Fitting a nanobody to a helix and its neighboring hydrophobic patch

An exposed helix bordered by hydrophobic side chains and charged loops poses a mixed chemical problem. A binder must cover the nonpolar surface closely without stranding polar groups away from water or a partner. Here the site belongs to a JAB domain-containing protein from Xanthomonadaceae, and the binder is a nanobody.

The target sequence, which may be one domain of the protein: MGDPDSCGAYFRLRLGNEEREHFEAAFLDSRNRLIATERLFSGTIDGAQVSPRIVAQRALALNATAVVLAHNHPSGHPEPSSADRAITAHLKDILQILDVRLLDHFVVTADQAVSLAVRGML

The starting nanobody: QVQLVESGGGLVQAGGSLRLSCAASGRTSSIDVMGWFRQAPGKEREIVGAIIFSLDKTYYADSVRGRVTISRDYAQNTVYLQMNSLKPEDTAVYYCAAIEADPPYGLLRPESYDYWGQGTQVTVSS

Predicted starting complex, target first:
Amino acid sequence: MGDPDSCGAYFRLRLGNEEREHFEAAFLDSRNRLIATERLFSGTIDGAQVSPRIVAQRALALNATAVVLAHNHPSGHPEPSSADRAITAHLKDILQILDVRLLDHFVVTADQAVSLAVRGML
Amino acid sequence: QVQLVESGGGLVQAGGSLRLSCAASGRTSSIDVMGWFRQAPGKEREIVGAIIFSLDKTYYADSVRGRVTISRDYAQNTVYLQMNSLKPEDTAVYYCAAIEADPPYGLLRPESYDYWGQGTQVTVSS
Repeated sequence: MGDPDSCGAYFRLRLGNEEREHFEAAFLDSRNRLIATERLFSGTIDGAQVSPRIVAQRALALNATAVVLAHNHPSGHPEPSSADRAITAHLKDILQILDVRLLDHFVVTADQAVSLAVRGML
Repeated sequence: QVQLVESGGGLVQAGGSLRLSCAASGRTSSIDVMGWFRQAPGKEREIVGAIIFSLDKTYYADSVRGRVTISRDYAQNTVYLQMNSLKPEDTAVYYCAAIEADPPYGLLRPESYDYWGQGTQVTVSS
């Protein structure tokens, strides 16, 4: 069962104070236990630079059944962009084909973590 | 099996400071998270803060942010909660708790913690 407040706190600790944008994925087993958290991309984050192939390859290599995504906004603006929503929907579709659940995507700043799932954007 | 023992609770005047200790013993090598929770009379148990050993990072609840610090002593398997600028609303029983392996879904939720101490009372007088 997902707990967006706990996941948000976790990713704020990982990403909230980073000076550059990073895109991370937490890969989970069928009991939603953490297998690994990986930083898959760093630098200016847009939809063209986030590769669904890489996310899928890592999920399969780790035998993950679920994924939680996160990226930070060093600017401090926590609202998900339209690009954030588009890549999330795209990744969700691709992962679903592979029987991997996309549970949430967090946009993280130093003092907030915004869950796309809670916002109805997943 | 892991045992957690809190100490350092007591009565303190508003504006004062108190340091709580949580000593862990037993099979502690699998513990990745140690947290501090508190429960005031008639209220639900709530997180105060937690340290994630694998990240060397500490979470603090907004209600105590800036007033508490969690630290650890690896040699003694002890985690400390330093509380400053105490207020009457900080009055509660304080519990140490631990999680084996770090599930991102459970950090803030008491029901996700595997091991609990007996609790230590902190009373802040006005």

Every structure and every effect on binding described here comes from computation, with no experiment behind it.

In the starting model, the binder's CDR2 loop lies against Ala9, Tyr10, Leu13 and Arg14 of the target helix. CDR3 covers the beginning of that helix, around Ser6 and Cys7, and reaches target Leu28 on a strand and Leu34 in a loop. Each design is made from the current lead and compared with it, beginning with this nanobody.

The first design, E100N, ranks far worse. Binder Glu100, in CDR3, has no persistent contact with the target, yet with asparagine there the nanobody cannot be placed reliably. The contacts do not explain this, although the carboxylate may help to organize the loop.

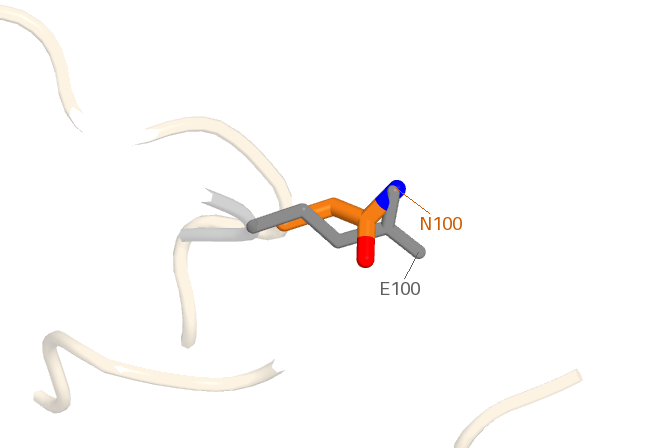
E100N overlaid on the earlier pose, with the old side chain gray and the new one orange; target residues, blue in other close-ups, are too distant to appear. Throughout, dashed lines are the polar contacts of just the one model drawn; the text counts only contacts that most of the models share.

With R109G, predicted affinity falls sharply. Arg109 of CDR3 rests against target Asp3, and the glycine variant has no dependable binding geometry. Removing a positive side chain beside an acidic residue could be costly, as could loosening the backbone.

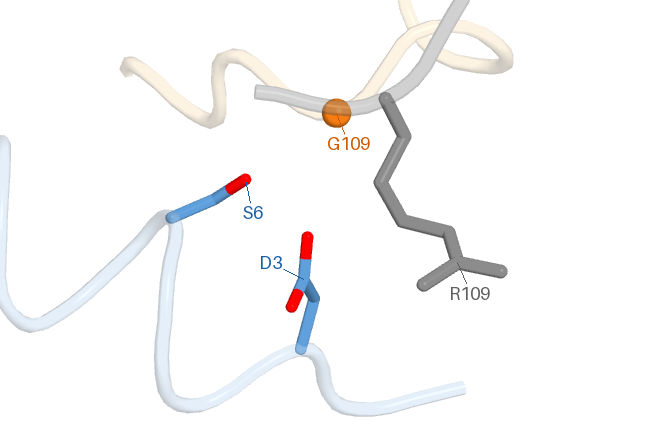
R109G superimposed on the earlier pose, beside target Asp3 and Ser6.

L55P is computed to be strongly unfavorable. Leu55 in CDR2 lies against target Tyr10 and Arg14, whereas the proline variant has no convincing fit. Proline has less reach and restricts the backbone, so it may both uncover the helix and distort the loop.

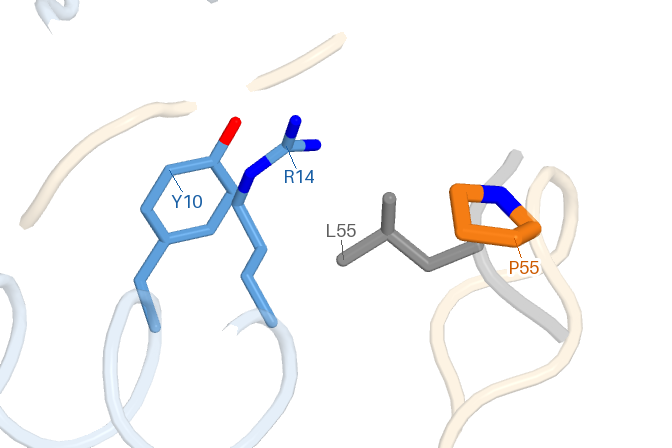
L55P overlaid on the earlier pose, with target Tyr10 and Arg14.

The K57T design is expected to be a much weaker binder. Lys57 of CDR2 contacts target Leu13, and after the mutation the binding mode is uncertain. Lysine carries a long hydrocarbon stem beneath its charge, which probably covers Leu13 in a way that the short, branched threonine cannot.

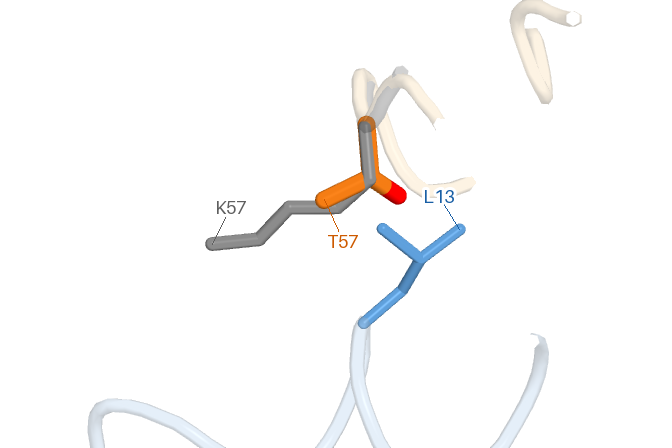
K57T placed on the earlier pose, next to target Leu13.

P103A ranks worse. Pro103 in CDR3 makes no lasting target contact, and alanine only grazes target Leu34. The losses appear next door: binder Pro104 gives up its backbone hydrogen bond to target Cys7, and binder Tyr105 leaves target Asp3 and Asn32. Position 103 therefore seems to influence how its neighbors are presented.

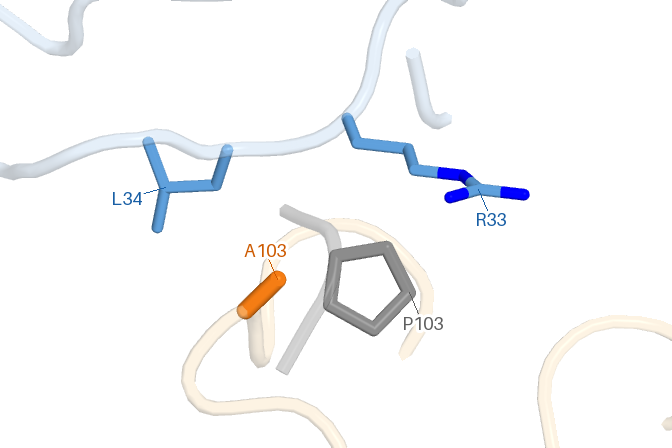
P103A near target Arg33 and Leu34.

Y105F+L107P+L108S is expected to reduce affinity greatly. In the current lead, binder Tyr105 touches target Gly2, Asp3, Cys7 and Leu28, among others. Binder Leu107 and Leu108 hydrogen-bond through their backbones to target Ser6, and Leu108 also covers target Asp5 and Ala9. The variant yields no trustworthy complex. Proline removes a backbone NH, serine removes nonpolar surface and phenylalanine removes a hydroxyl, but the effects of these CDR3 changes cannot be separated.

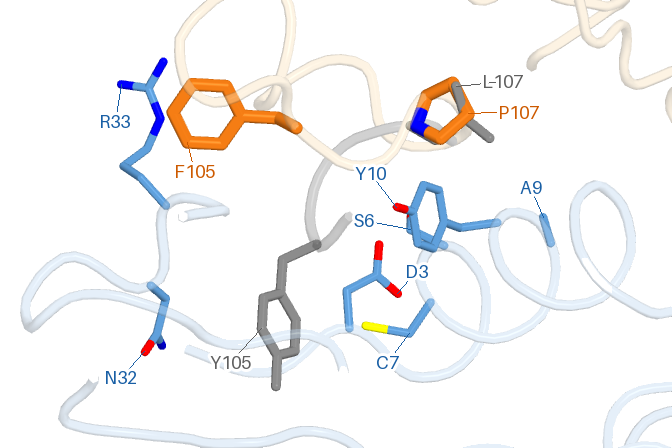
Y105F+L107P from the triple mutant, overlaid on the earlier pose among target residues including Asp3, Ser6, Cys7 and Tyr10.

With P104I, predicted affinity rises. Binder Pro104 contacts target Tyr10 and Leu34. Isoleucine keeps the backbone hydrogen bond to target Cys7 and the Tyr10 contact, and exchanges Leu34 for packing against Cys7 and Phe11. Binder Pro103 also comes to rest on Tyr10, while binder Tyr105 loses target Asp3 and Cys7. A larger aliphatic side chain apparently fills the hydrophobic space beside the helix better. This design becomes the current lead.

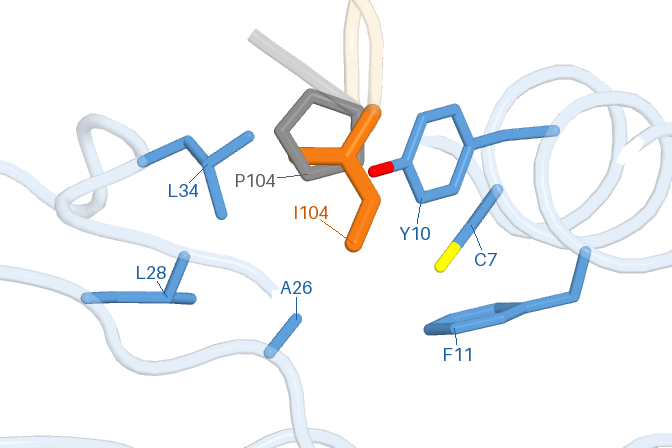
P104I among target Cys7, Tyr10, Phe11, Ala26, Leu28 and Leu34.

Y59Q ranks far worse than the new lead. The ring of CDR2 Tyr59 spans target Ala9 and Leu13, and with glutamine the model settles on no reliable arrangement. A flexible amide is probably a poor substitute for a broad ring on this nonpolar face of the helix.

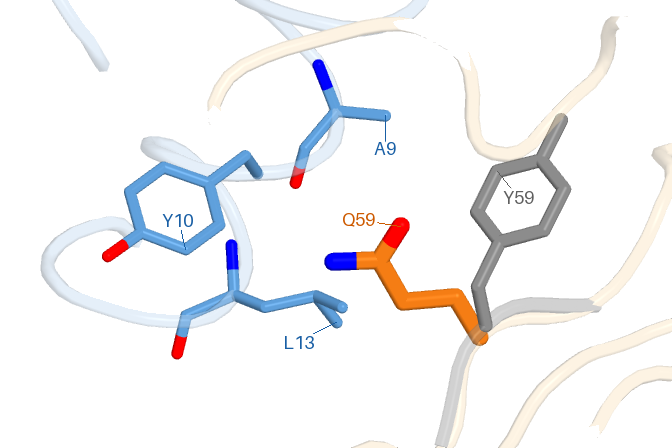
Y59Q superimposed on the earlier pose, with target Ala9, Tyr10 and Leu13.

D102W is computed to be unfavorable. Asp102 of CDR3 only brushes target Arg33 and Leu34, while tryptophan lies against target Tyr10. The added contact evidently does not pay for the change, perhaps because a negative charge near Arg33 is worth more than extra bulk.

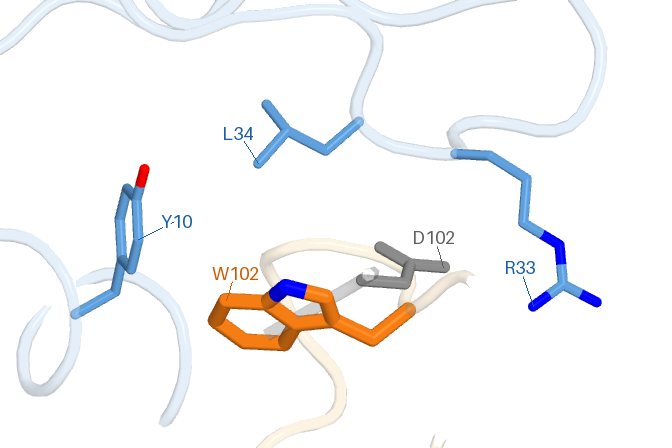
D102W with target Tyr10, Arg33 and Leu34.

Predicted affinity falls steeply with L107Y. In the current lead, Leu107 of CDR3 sits in light contact with target Ser6, Ala9, Tyr10 and Leu13, and the tyrosine variant cannot be positioned with confidence. Light contact need not mean spare room, and a rigid ring may be too large to fit against the helix here.

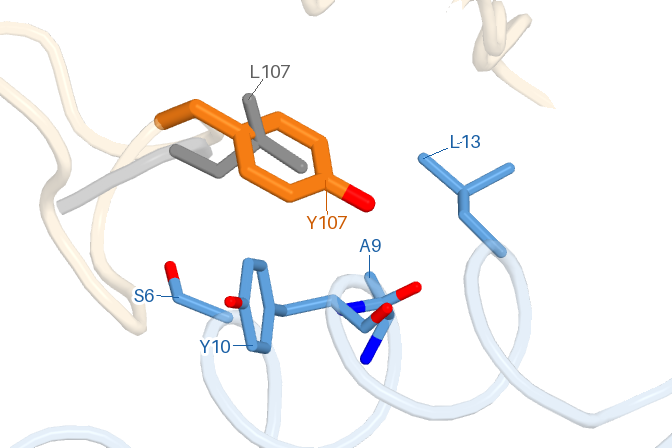
L107Y overlaid on the earlier pose, facing target Ser6, Ala9, Tyr10 and Leu13.

I52V+T58F+R109Y is expected to give a much weaker binder. In CDR2, valine retains the contact of Ile52 with target Leu13, and position 58 remains at the fringe of that residue. In CDR3, Tyr109 keeps the contact with target Asp3 and adds packing and a hydrogen bond to target Asp5. These contacts do not account for the decline. Loss of positive charge beside two aspartates is one possibility, but none of the mutations is tested alone. The P104I design remains the current lead.

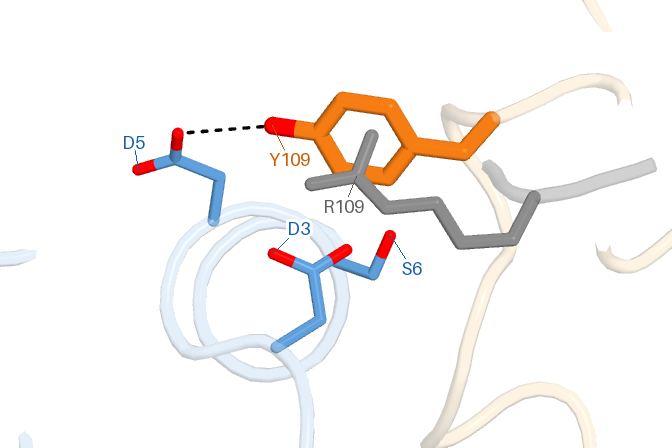
R109Y from the triple mutant, with target Asp3, Asp5 and Ser6.

T58S+P103L+I104L ranks better. Binder Leu104 preserves the backbone hydrogen bond and packing of isoleucine and extends to target Ala26, Leu28 and Val68. Binder Ser58, like threonine, scarcely meets target Leu13, and binder Leu103 loses the contact that proline made with target Tyr10. Elsewhere, binder Lys57 gains a hydrogen bond to the backbone of Leu13, and binder Tyr105 recovers target Asp3 and Cys7. The deeper reach of Leu104 is a plausible cause, though the credit belongs to the set. Proline at 103 is evidently dispensable in this combination. All three mutations are carried forward.

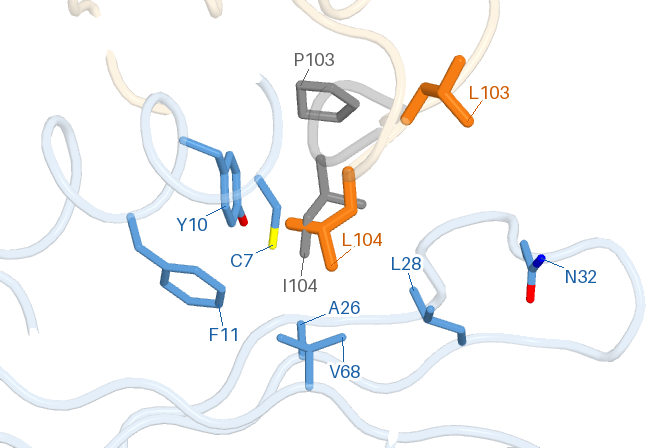
P103L+I104L with target residues including Cys7, Tyr10, Phe11, Ala26, Leu28 and Val68.

Y105L is expected to enhance affinity. Binder Tyr105 contacts target Gly2, Asp3, Cys7 and Leu28, and leucine keeps the latter two while trading the loop residues for target Tyr10. Its neighbors adjust as well: binder Leu104 shifts from target Cys7 to Leu34, and binder Asp102 forms a salt bridge with target Arg33. The smaller, nonpolar side chain may let CDR3 settle more closely over the hydrophobic patch. This design becomes the current lead.

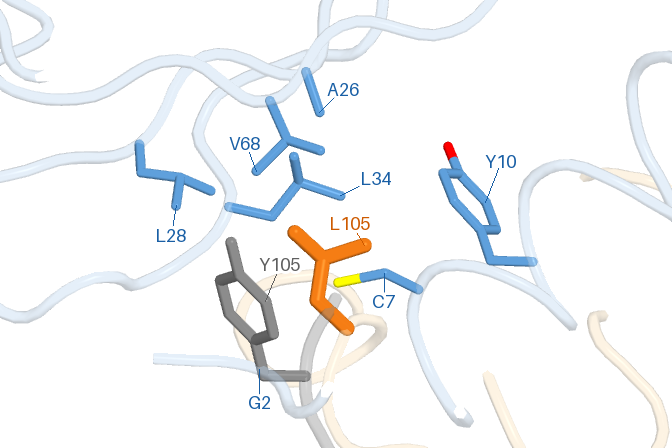
Y105L among target residues including Gly2, Cys7, Tyr10, Leu28 and Leu34.

L104F is computed to be highly unfavorable. In the current lead, binder Leu104 lies against target Tyr10 and Leu34, and phenylalanine adds Cys7, Ala26 and Leu28. However, binder Leu105 loses target Cys7 and Tyr10 while picking up Asn32, and binder Asp102 loses a backbone hydrogen bond with target Leu34. The ring seems to win its own contacts by displacing the rest of the loop.

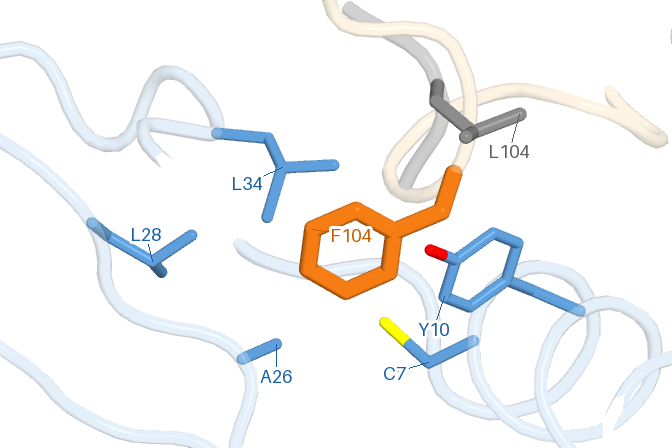
L104F with target Cys7, Tyr10, Ala26, Leu28 and Leu34.

L104G ranks far worse than the current lead. Where leucine covers target Tyr10 and Leu34, glycine hardly reaches Tyr10, and binder Asp102 no longer rests against target Arg33. Unfilled space and a more flexible backbone are likely costs. Taken with the proline, isoleucine and phenylalanine designs, this suggests that position 104 suits an aliphatic side chain of intermediate size.

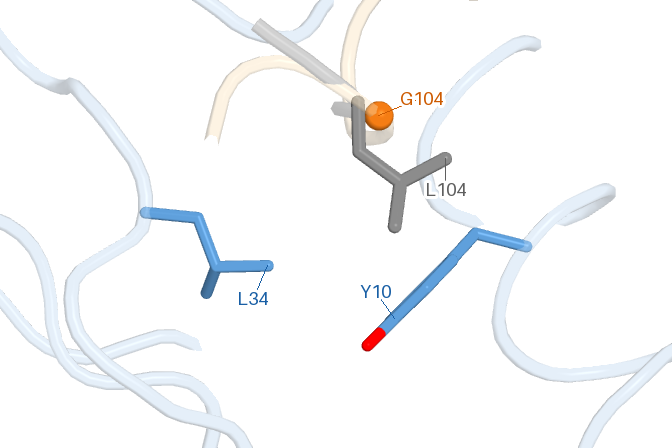
L104G beside target Tyr10 and Leu34.

The best design overall is the one produced by Y105L, which carries T58S+P103L+P104L+Y105L relative to the start. It ranks far better than the starting nanobody, and its interface is predicted with confidence.

Its sequence: QVQLVESGGGLVQAGGSLRLSCAASGRTSSIDVMGWFRQAPGKEREIVGAIIFSLDKSYYADSVRGRVTISRDYAQNTVYLQMNSLKPEDTAVYYCAAIEADLLLGLLRPESYDYWGQGTQVTVSS

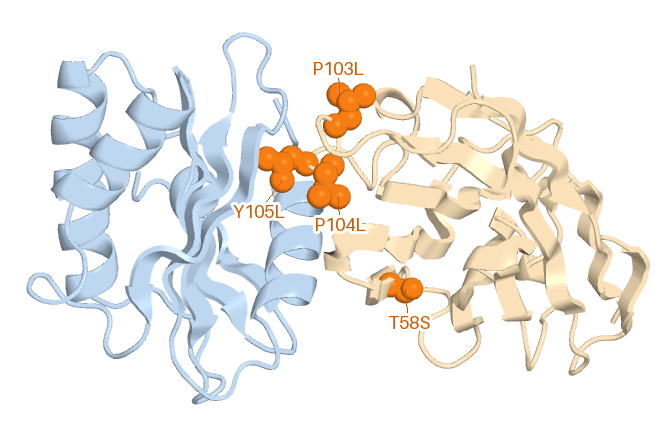
The whole final complex, with the target pale blue, the binder pale orange and the side chains that differ from the start shown as orange spheres.

Against this target, the predictions favor medium-sized aliphatic side chains at binder positions 104 and 105, where two leucines together cover target Cys7, Tyr10, Leu28 and Leu34. They also favor keeping complementary charges on either side, with binder Asp102 at target Arg33 and binder Arg109 at target Asp3. Along the helix, the preferred design retains binder Leu107 and Leu108, whose backbones hydrogen-bond to target Ser6. It also retains the nonpolar surfaces of binder Ile52, Leu55, Lys57 and Tyr59 over target Ala9, Tyr10, Leu13 and Arg14. Binder Ser58 and Leu103 are accommodated, although their separate value is unknown.

The predictions disfavor glycine or phenylalanine at binder position 104, large aromatic rings at 102 and 107, and alanine at 103. They also argue against proline at 55, shorter polar side chains at 57 and 59, and removal of the arginine at 109. Binder Glu100 is best kept despite its lack of direct contact. Throughout, an added contact is expected to help only if the surrounding loop keeps its packing, hydrogen bonds and charge pairing in good order.